# Variants of an antibody Fv against an Aquificota eL8/eL30/eS12/Gadd45 domain protein

The target was the ribosomal protein eL8/eL30/eS12/Gadd45 domain-containing protein from Aquificota.

Target sequence: MGCLENKKLRKLGVSKENVKENLKKQIVNFLQLGWRSRQIKIGFDDSIKEIRKGKKGFLIVAEDIAERTKRNILREHKGEYFQIFKKAEIGHFLGRGEVGIIFVPETKFGLKLKNLLKQYLQLDTRR

Starting Fv: VH: QVQLVQSGAEVKKPGASVKVSCKASGYFFTGFPIHWVRQAPGQGLEWMGYIFAGINVAKYNEKFRGKATMTSDTSASTAYMELSSLRSDDTAVYYCARTSDSSLSFLYWGQGTTVTVSS VL: DIVMTQSPSTLSASVGDRVTITCKASQDVGDDLAWYQQKPGKAPKLLISDATSLESGVPSRFSGSGSGTEFTLTISSLQPDDFATYFCQQVDELPFTFGQGTKLEIK

Here is the predicted structure of the unmutated complex.
């Protein structure tokens, strides 16, 4: 499945910044829904528990997570992970204190969220 | 296999509204806009606008501004076009369409929805 | 809006003829031009994208040429299946306007 190139987006009358902002809002909405409906796990302890059970999925890791914490979770999780938010931002939109790690199971919900994350990060390249 | 399947024919009276659906399958719905094209009986094709569900943007041909409203339901992979305050000259076939992966040309088309407005 | 003008509006031709349909844009659209075939009661079918690129599954007797403001669709040897209406469309600038159409009638 393909995504539209930046040249084509411009001909459609949309800016790269506009697309990024909208994708980010959609990701936030998905995470809020996933948390409310118990389709994601938050925090190191709950995430590592799911990983050790052998559940397939991916991680969202805070951009400003402590290096030791990142090293410890990635020792257990060999799959995909994404960095897009700071831990305070995650806490804010979930109505909680700081959150450094989210585990997203490979469900229909999780796959849709992964696609949004990939689209956002493709547009987030700086040069 | 990209497919666009539209809702069935509609007969409406002047002043009513109609909402045409376009259900997409076989691709990542949020990755491409759904365009809407009108064809009045015996007439050519008119581009009406698009809804880009992935970024929640709609763009309209100014001719249809205020007449057409384009929305989507991402969970259902479905685009909608609502026509308001119908008049007899809104009688037409309405198509949804999606571009190819490599161009802005419309490779995939729905089967068309005939809307007839008569008193 | 970019106005797309097709000529002729109606064209009568015999099987085997070479047929040429032209499309003129009111401003330079580069190569951002598509050609469609439409048969009665059916959705349009994309033939040519980017002015010259033949779509997969379209017979090689169809070809597109031109750039900028003048474009041509050519059918090298007309077949009975080619009886249809043909539209050009620019996709350079919103709104993505179509030509008024050319009805190709087989003698």
């Amino acid at each position: 499945m393909g995504c539209l190139e930046n040249k084509k987006l411009r001909k459609l009358g949309v800016s790269k910044e506009n697309v990024k902002e909208n994708l980010k809002k959609q990701i936030v909405n998905f995470l809020q829904l996933g948390w409310r409906s118990r389709q994601i796990k938050i925090g190191f302890d709950d995430s590592i528990k799911e990983i050790r059970k052998g559940k397939k999925g991916f991680l969202i890791v805070a951009e400003d997570i402590a290096e030791r914490t990142k090293r410890n979770i990635l020792r257990e999780h060999k799959g995909e992970y994404f960095q897009i938010f700071k831990k305070a931002e995650i806490g804010h939109f979930l109505g909680r204190g700081e959150v450094g790690i989210i585990f997203v199971p490979e469900t229909k919900f999780g796959l849709k969220l992964k696609n949004l994350l990939k689209q956002y990060l493709q547009l987030d390249t700086r040069r | 296999q990209v497919q666009l399947v539209q809702s069935g024919a509609e007969v409406k009276k002047p002043g009513a509204s109609v909402k045409v659906s376009c259900k997409a399958s076989g691709y990542f719905f949020t990755g491409f806009p759904i365009h809407w094209v009108r064809q009045a009986p015996g007439q050519g094709l008119e581009w009406m606008g698009y809804i880009f569900a992935g970024i929640n943007v709609a763009k309209y041909n100014e001719k249809f501004r205020g007449k057409a409203t384009m929305t989507s339901d991402t969970s259902a992979s479905t685009a909608y076009m609502e026509l308001s305050s119908l008049r007899s000259d809104d009688t037409a076939v309405y198509y949804c369409a999606r571009t190819s992966d490599s161009s802005l040309s419309f490779l995939y088309w729905g089967q068309g929805t005939t809307v007839t407005v008569s008193s | 809006d970019i106005v797309m003008t097709q000529s002729p509006s109606t064209l009568s031709a015999s099987v085997g003829d070479r047929v040429t349909i032209t499309c003129k844009a009111s401003q330079d659209v580069g190569d951002d031009l598509a050609w469609y075939q439409q048969k009665p009661g059916k959705a349009p079918k994309l033939l040519i994208s980017d002015a010259t690129s033949l779509e997969s599954g379209v017979p090689s007797r169809f070809s597109g040429s031109g750039s900028g403001t003048e474009f041509t669709l050519t059918i090298s040897s007309l077949q009975p299946d080619d009886f249809a209406t043909y539209f050009c469309q620019q996709v350079d600038e919103l709104p993505f306007t179509f030509g008024q159409g050319t009805k190709l009638e087989i003698k």

All structures and effects described here were computed by a structure prediction model rather than measured, and real binding may differ.

## CDR-H1 and the target's termini

The first mutant carried H:G26V, at a glycine with no stable target contact (numbering is sequential along each chain; H: and L: mark the binder's heavy and light chains, and target residues have no prefix). Following this swap, the binder was predicted to bind about as tightly as the starting Fv, which remained the working design. Valine found no partner either, probably because it lay too far from the target.

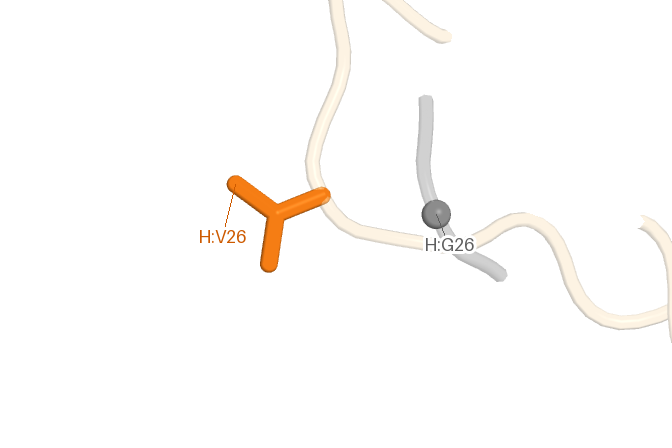
H:G26V, with the old residue in gray and the new in orange; target residues, blue in close-ups, are too distant to be drawn here. These views use one predicted model apiece and draw its polar contacts as dashes; the text goes by what most predictions agree on, which may be fewer bonds.

H:G31L replaced a glycine that only grazed Gly2, Leu4 and Gln119. The swap rendered the binder more potent in its predicted binding and entered the working design. The leucine lay against Cys3, Gln122 and Leu123, and neighbouring H:Phe28 and H:Thr30 gained contacts, although H:Gly54 and H:Lys59 lost hydrogen bonds. Adding nonpolar surface where there had been no side chain plausibly outweighed those losses.

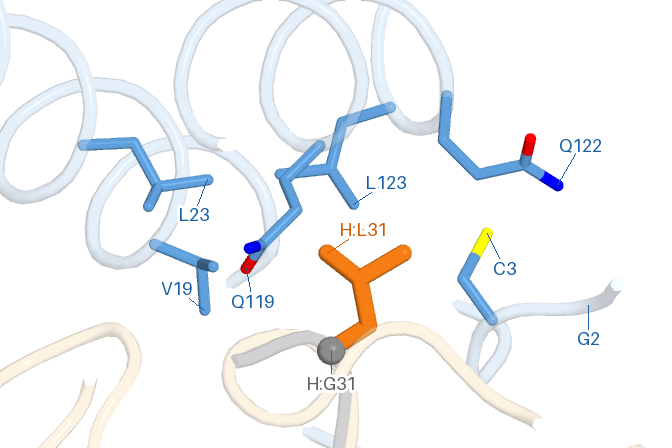
H:G31L near Cys3, Gln122 and Leu123, with the old binder laid onto the new pose.

H:T30I altered a threonine that touched Leu23 and Gln119 and hydrogen-bonded to the latter through both side chain and backbone. Next to the working design, this mutant was predicted to bind worse, and it was set aside. It could not be placed reliably on the target. Isoleucine lacks threonine's hydroxyl, which may have mattered while the loop was engaged with Gln119.

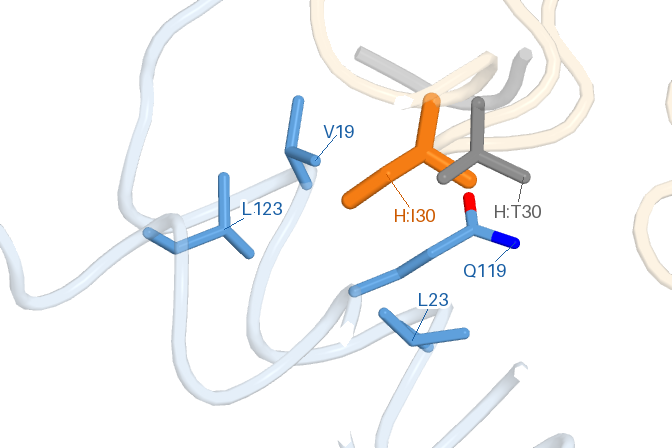
H:T30I with Val19, Leu23, Gln119 and Leu123.

## CDR-H2 and the surface around Val14 and Val19

H:F52W and H:G54L were made together. The phenylalanine had rested on Leu9, Val14 and Val19, while the glycine skimmed Val19, Asn22, Leu23 and Gln26. The double mutant showed greatly improved binding in the model, and both swaps were carried forward.

In a shifted pose, H:Trp52 added Leu4 to the phenylalanine's partners, and H:Leu54 settled against Asn22, Leu23 and Gln26. H:Lys59 and H:Ser102 gained hydrogen bonds to Gly13 and Lys8, respectively, while H:Phe28 left Met1, Lys118 and Gln119. Fuller coverage of this largely nonpolar surface was a likely cause, though neither swap could be credited alone.

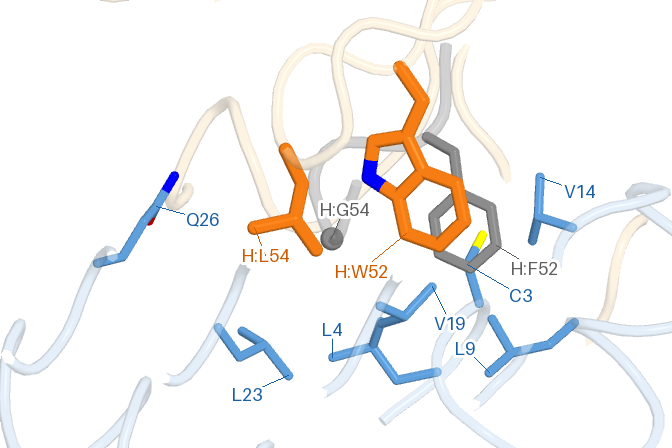
H:F52W and H:G54L among Leu4, Leu9, Val14, Val19, Leu23 and Gln26.

The next mutant paired H:V57L, at a valine that brushed Val14, with H:T99I, at a threonine with no lasting target contact. On this prediction, the pair would make binding much weaker, and it was not kept. H:Leu57 still only brushed Val14, and H:Ile99 scarcely reached Leu4. H:Leu54 gained a backbone hydrogen bond to Gln26, but it, H:Trp52 and H:Ile55 each lost some packing, suggesting that the added bulk disturbed the seating of CDR-H2.

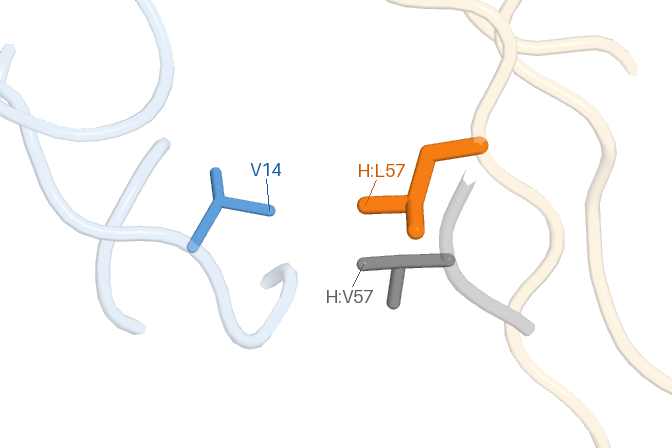
H:V57L beside Val14.

H:W52R, H:I55Y, H:V57Y and L:D32I were then combined. H:Trp52 had covered the nonpolar patch, H:Ile55 had met Val14, Asn18, Val19 and Asn22, H:Val57 had grazed Val14, and L:Asp32 had formed a salt bridge with Lys11. Following these swaps, the binder was expected to bind far less tightly, so the working design stood. No dependable pose emerged. A charge on the nonpolar patch or crowding by the tyrosines could have contributed, but the causes were inseparable.

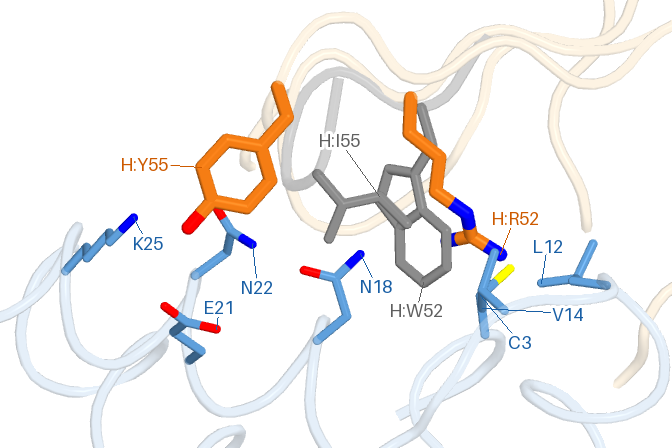
H:W52R and H:I55Y laid onto the earlier design's pose, near Leu12, Val14, Asn18 and Asn22.

## CDR-H1 at the Lys112 helix, and neighbouring loops

H:F28T replaced a phenylalanine that by now leaned on Lys112. It rendered the binder less potent at binding the modelled target and was dropped. Threonine made no persistent contact, presumably being too small and polar to pack against the hydrocarbon stem of the lysine.

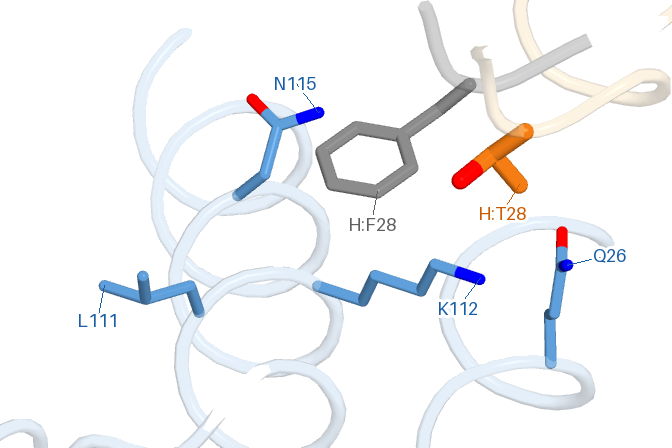
H:F28T with Gln26, Leu111, Lys112 and Asn115.

H:F28I exchanged the same ring on Lys112 for a branched aliphatic side chain. Compared with the working design, this mutant was predicted to bind better, and it took that design's place. Isoleucine kept Lys112 and also reached Asn115 and Leu116. Since threonine is likewise β-branched, the difference between them probably lay in isoleucine's larger nonpolar surface.

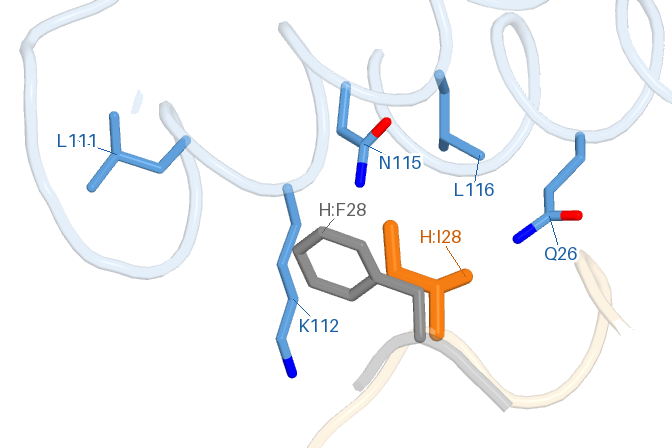
H:F28I with Lys112, Asn115 and Leu116.

Another mutant combined H:I28Q, H:W52I, H:V57W and H:L104Y. H:Ile28 had lain on the Lys112 helix, H:Trp52 on the nonpolar patch including Leu12, and H:Leu104 on Lys8, Lys11 and Leu12, while H:Val57 lightly touched Val14 and Asn18. The mutant showed sharply reduced binding in the prediction and was discarded.

The Fv adopted a different pose, with H:Ile52 on Leu33 and Phe109, H:Trp57 on Gln39, Lys108 and Phe109, and H:Tyr104 on Trp35, Arg36 and Arg38; H:Gln28 had no steady partner. Changing several nonpolar contacts at once had probably spoiled the fit to the original site.

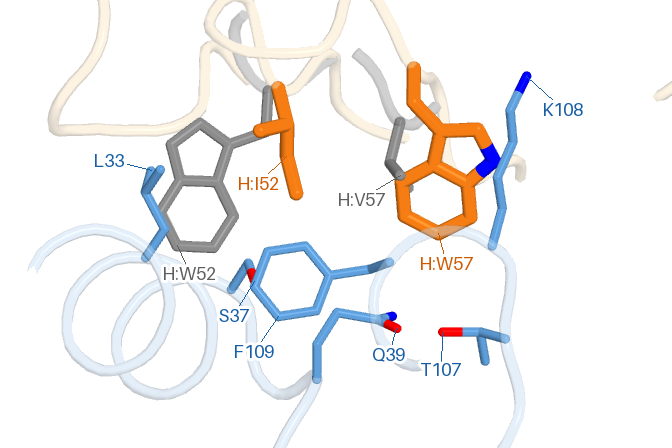
H:W52I and H:V57W near Leu33, Gln39, Lys108 and Phe109, with the old binder laid onto the new pose.

H:I28F, H:T30I, H:V57D and H:S100A followed as a set. Beforehand, H:Ile28 touched Lys112, Asn115 and Leu116, H:Thr30 hydrogen-bonded to Gln26, H:Val57 skimmed Val14 and Asn18, and H:Ser100 had no regular contact. By this prediction, the set would make binding stronger, and all four swaps joined the working design.

The restored H:Phe28 now met Phe30, Lys112 and Leu116, and H:Ile30 rested on Gln26, while H:Asp57 and H:Ala100 had no stable partners. L:Asp32 gained packing against Lys11, whereas H:Leu31, H:Trp52 and H:Ile55 lost some. Phenylalanine at H:28 and isoleucine at H:30 had each been the poorer choice earlier, so their value seemed to depend on context; H:Thr30, for instance, had since moved from Gln119 to Gln26. The gain could not be traced to one swap.

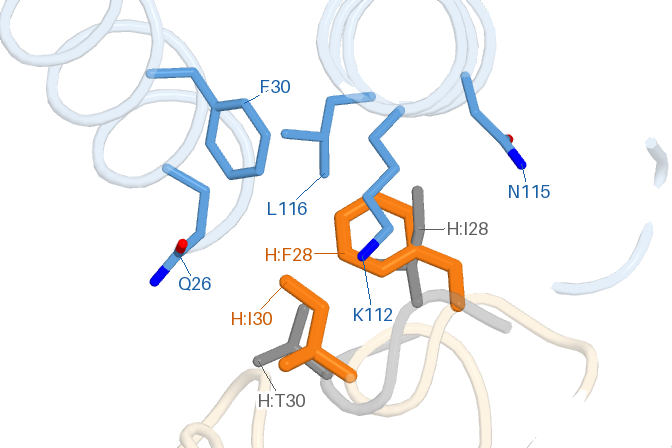
H:I28F and H:T30I with Gln26, Phe30, Lys112, Asn115 and Leu116.

## The loops around the target's N-terminal region

H:H35Y, H:L54Y, H:D101Q and L:D32T were introduced together. H:His35 had just reached Leu12, H:Leu54 had sat on Asn22 and Leu23, the H:Asp101 backbone had hydrogen-bonded to Lys8, and L:Asp32 had paired with Lys11. Beside the working design, this mutant was computed to bind far worse and was not retained. Its placement was too uncertain for contacts to explain the result, although the tyrosines may have lacked room.

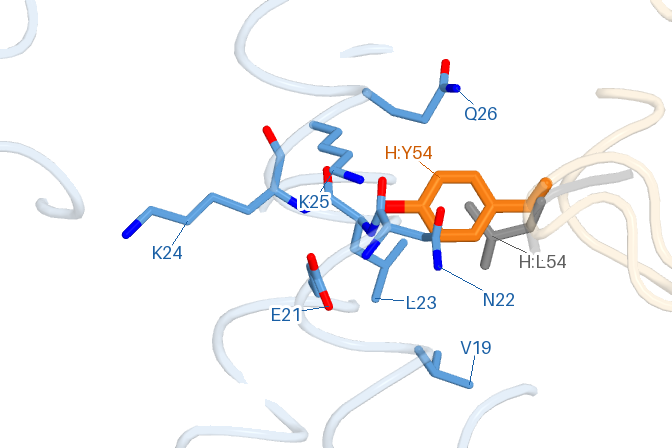
H:L54Y laid onto the earlier design's pose, near Val19, Asn22, Leu23 and Gln26.

H:W52L shrank the side chain that spanned Leu4, Leu9, Val14 and Val19. The mutant showed essentially unchanged predicted binding, and tryptophan stayed. Leucine held no consistent contact and H:Ser102 lost its backbone bond to Lys8, while H:Ile55 regained Asn18. The contacts did not explain this tolerance, but the large ring appeared dispensable in this background.

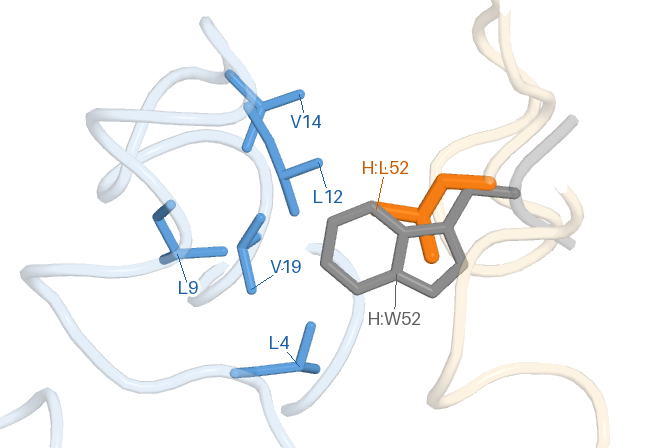
H:W52L with Leu4, Leu9, Leu12, Val14 and Val19.

H:Y50F and L:D32F changed a tyrosine that lay on Leu12 and hydrogen-bonded to its backbone, and the aspartate salt-bridged to Lys11. On this prediction, the pair would make binding little different, so neither was adopted. Both polar bonds disappeared, but H:Phe50 stayed on Leu12 and L:Phe32 lay against Lys7 and Lys11. H:Phe32 also reached Gly2, and H:Asp101 bonded to the Met1 backbone. The new contacts may have offset the lost ones.

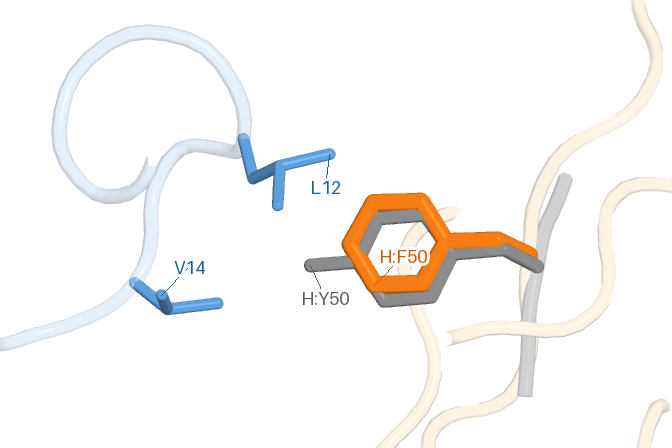
H:Y50F beside Leu12 and Val14.

H:F28M, H:L54W, H:I55T and L:L94I all altered nonpolar contacts. H:Phe28 had touched Phe30, Lys112 and Leu116; H:Leu54, Asn22 and Leu23; H:Ile55, Val14, Val19 and Asn22; and L:Leu94, Leu12. After these swaps, the binder was predicted to hold the target far less tightly, and none was kept. Without a trustworthy pose, excess bulk at H:54 and lost nonpolar surface at H:55 remained only possible explanations.

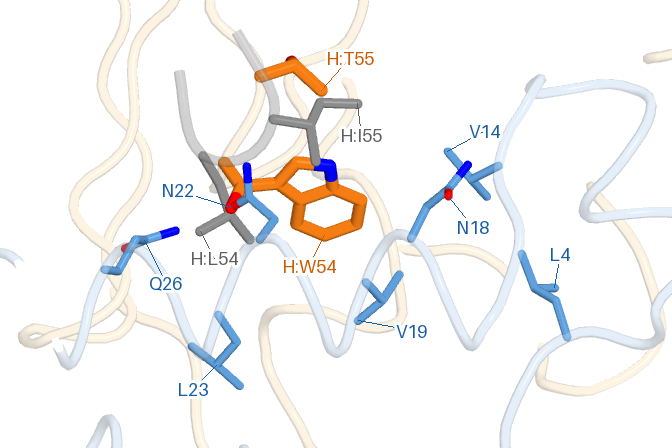
H:L54W and H:I55T with Val14, Val19, Asn22, Leu23 and Gln26.

H:F32H replaced a CDR-H1 phenylalanine that rested on Cys3. It left the binder neither clearly more nor less potent in modelled binding, and phenylalanine was retained. Histidine kept the Cys3 contact, suggesting that a more polar ring served about as well.

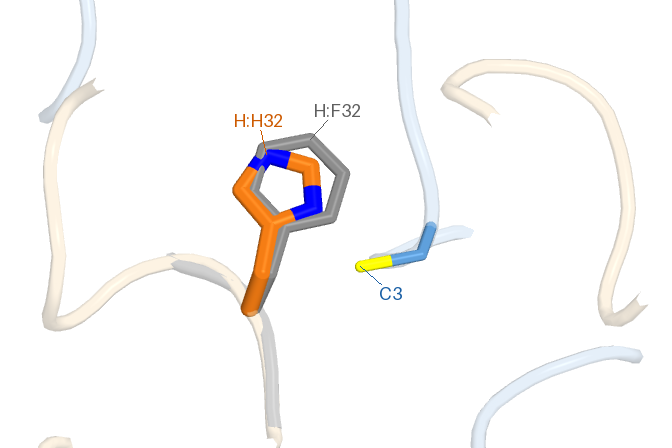
H:F32H beside Cys3.

## What the target wants from a binder

The best design overall carried H:T30I, H:G31L, H:F52W, H:G54L, H:V57D and H:S100A. It was predicted to bind far better than the starting Fv, with a confidently modelled interface.

Final Fv: VH: QVQLVQSGAEVKKPGASVKVSCKASGYFFILFPIHWVRQAPGQGLEWMGYIWALINDAKYNEKFRGKATMTSDTSASTAYMELSSLRSDDTAVYYCARTADSSLSFLYWGQGTTVTVSS VL: DIVMTQSPSTLSASVGDRVTITCKASQDVGDDLAWYQQKPGKAPKLLISDATSLESGVPSRFSGSGSGTEFTLTISSLQPDDFATYFCQQVDELPFTFGQGTKLEIK

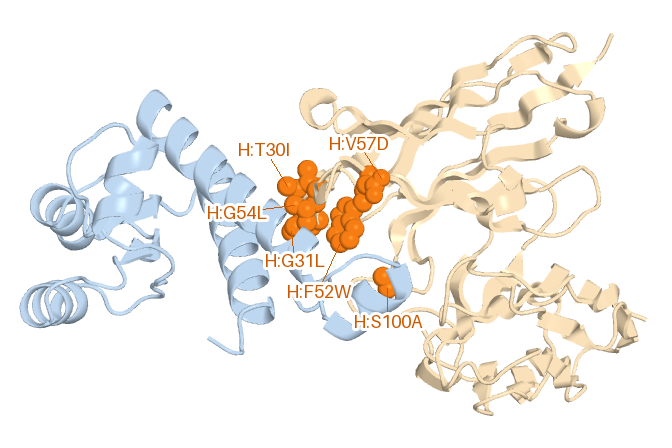
The final complex, with the target in pale blue, the binder in pale orange and side chains that differ from the start as orange spheres.

The predictions favored nonpolar coverage by CDR-H1 and CDR-H2. Leucine outperformed glycine at H:31, and H:28 called for a sizeable hydrophobe, isoleucine or phenylalanine according to context, against the Lys112 helix. Isoleucine at H:30 was favored only in a later background, alongside other swaps. In CDR-H2, H:Trp52, H:Leu54 and H:Ile55 covered Leu4, Leu9, Val14, Val19, Asn22 and Leu23, although leucine sufficed at H:52.

The favored pose also surrounded Leu12 with the hydrophobic side chains of H:Tyr50, H:Leu104, L:Leu94 and L:Phe96. The CDR-H3 backbone bonded to Lys8, H:Lys59 to the Gly13 backbone, and L:Asp32 and L:Asp92 paired with Lys11. Phenylalanines at H:50 and L:32 were tolerated together, as was histidine at H:32.

The predictions argued against a small polar residue at H:28. They also disfavored combinations that put bulkier residues at H:57, large aromatics at H:54, a charge at H:52, or tyrosine or threonine at H:55, although none of those swaps was tested alone.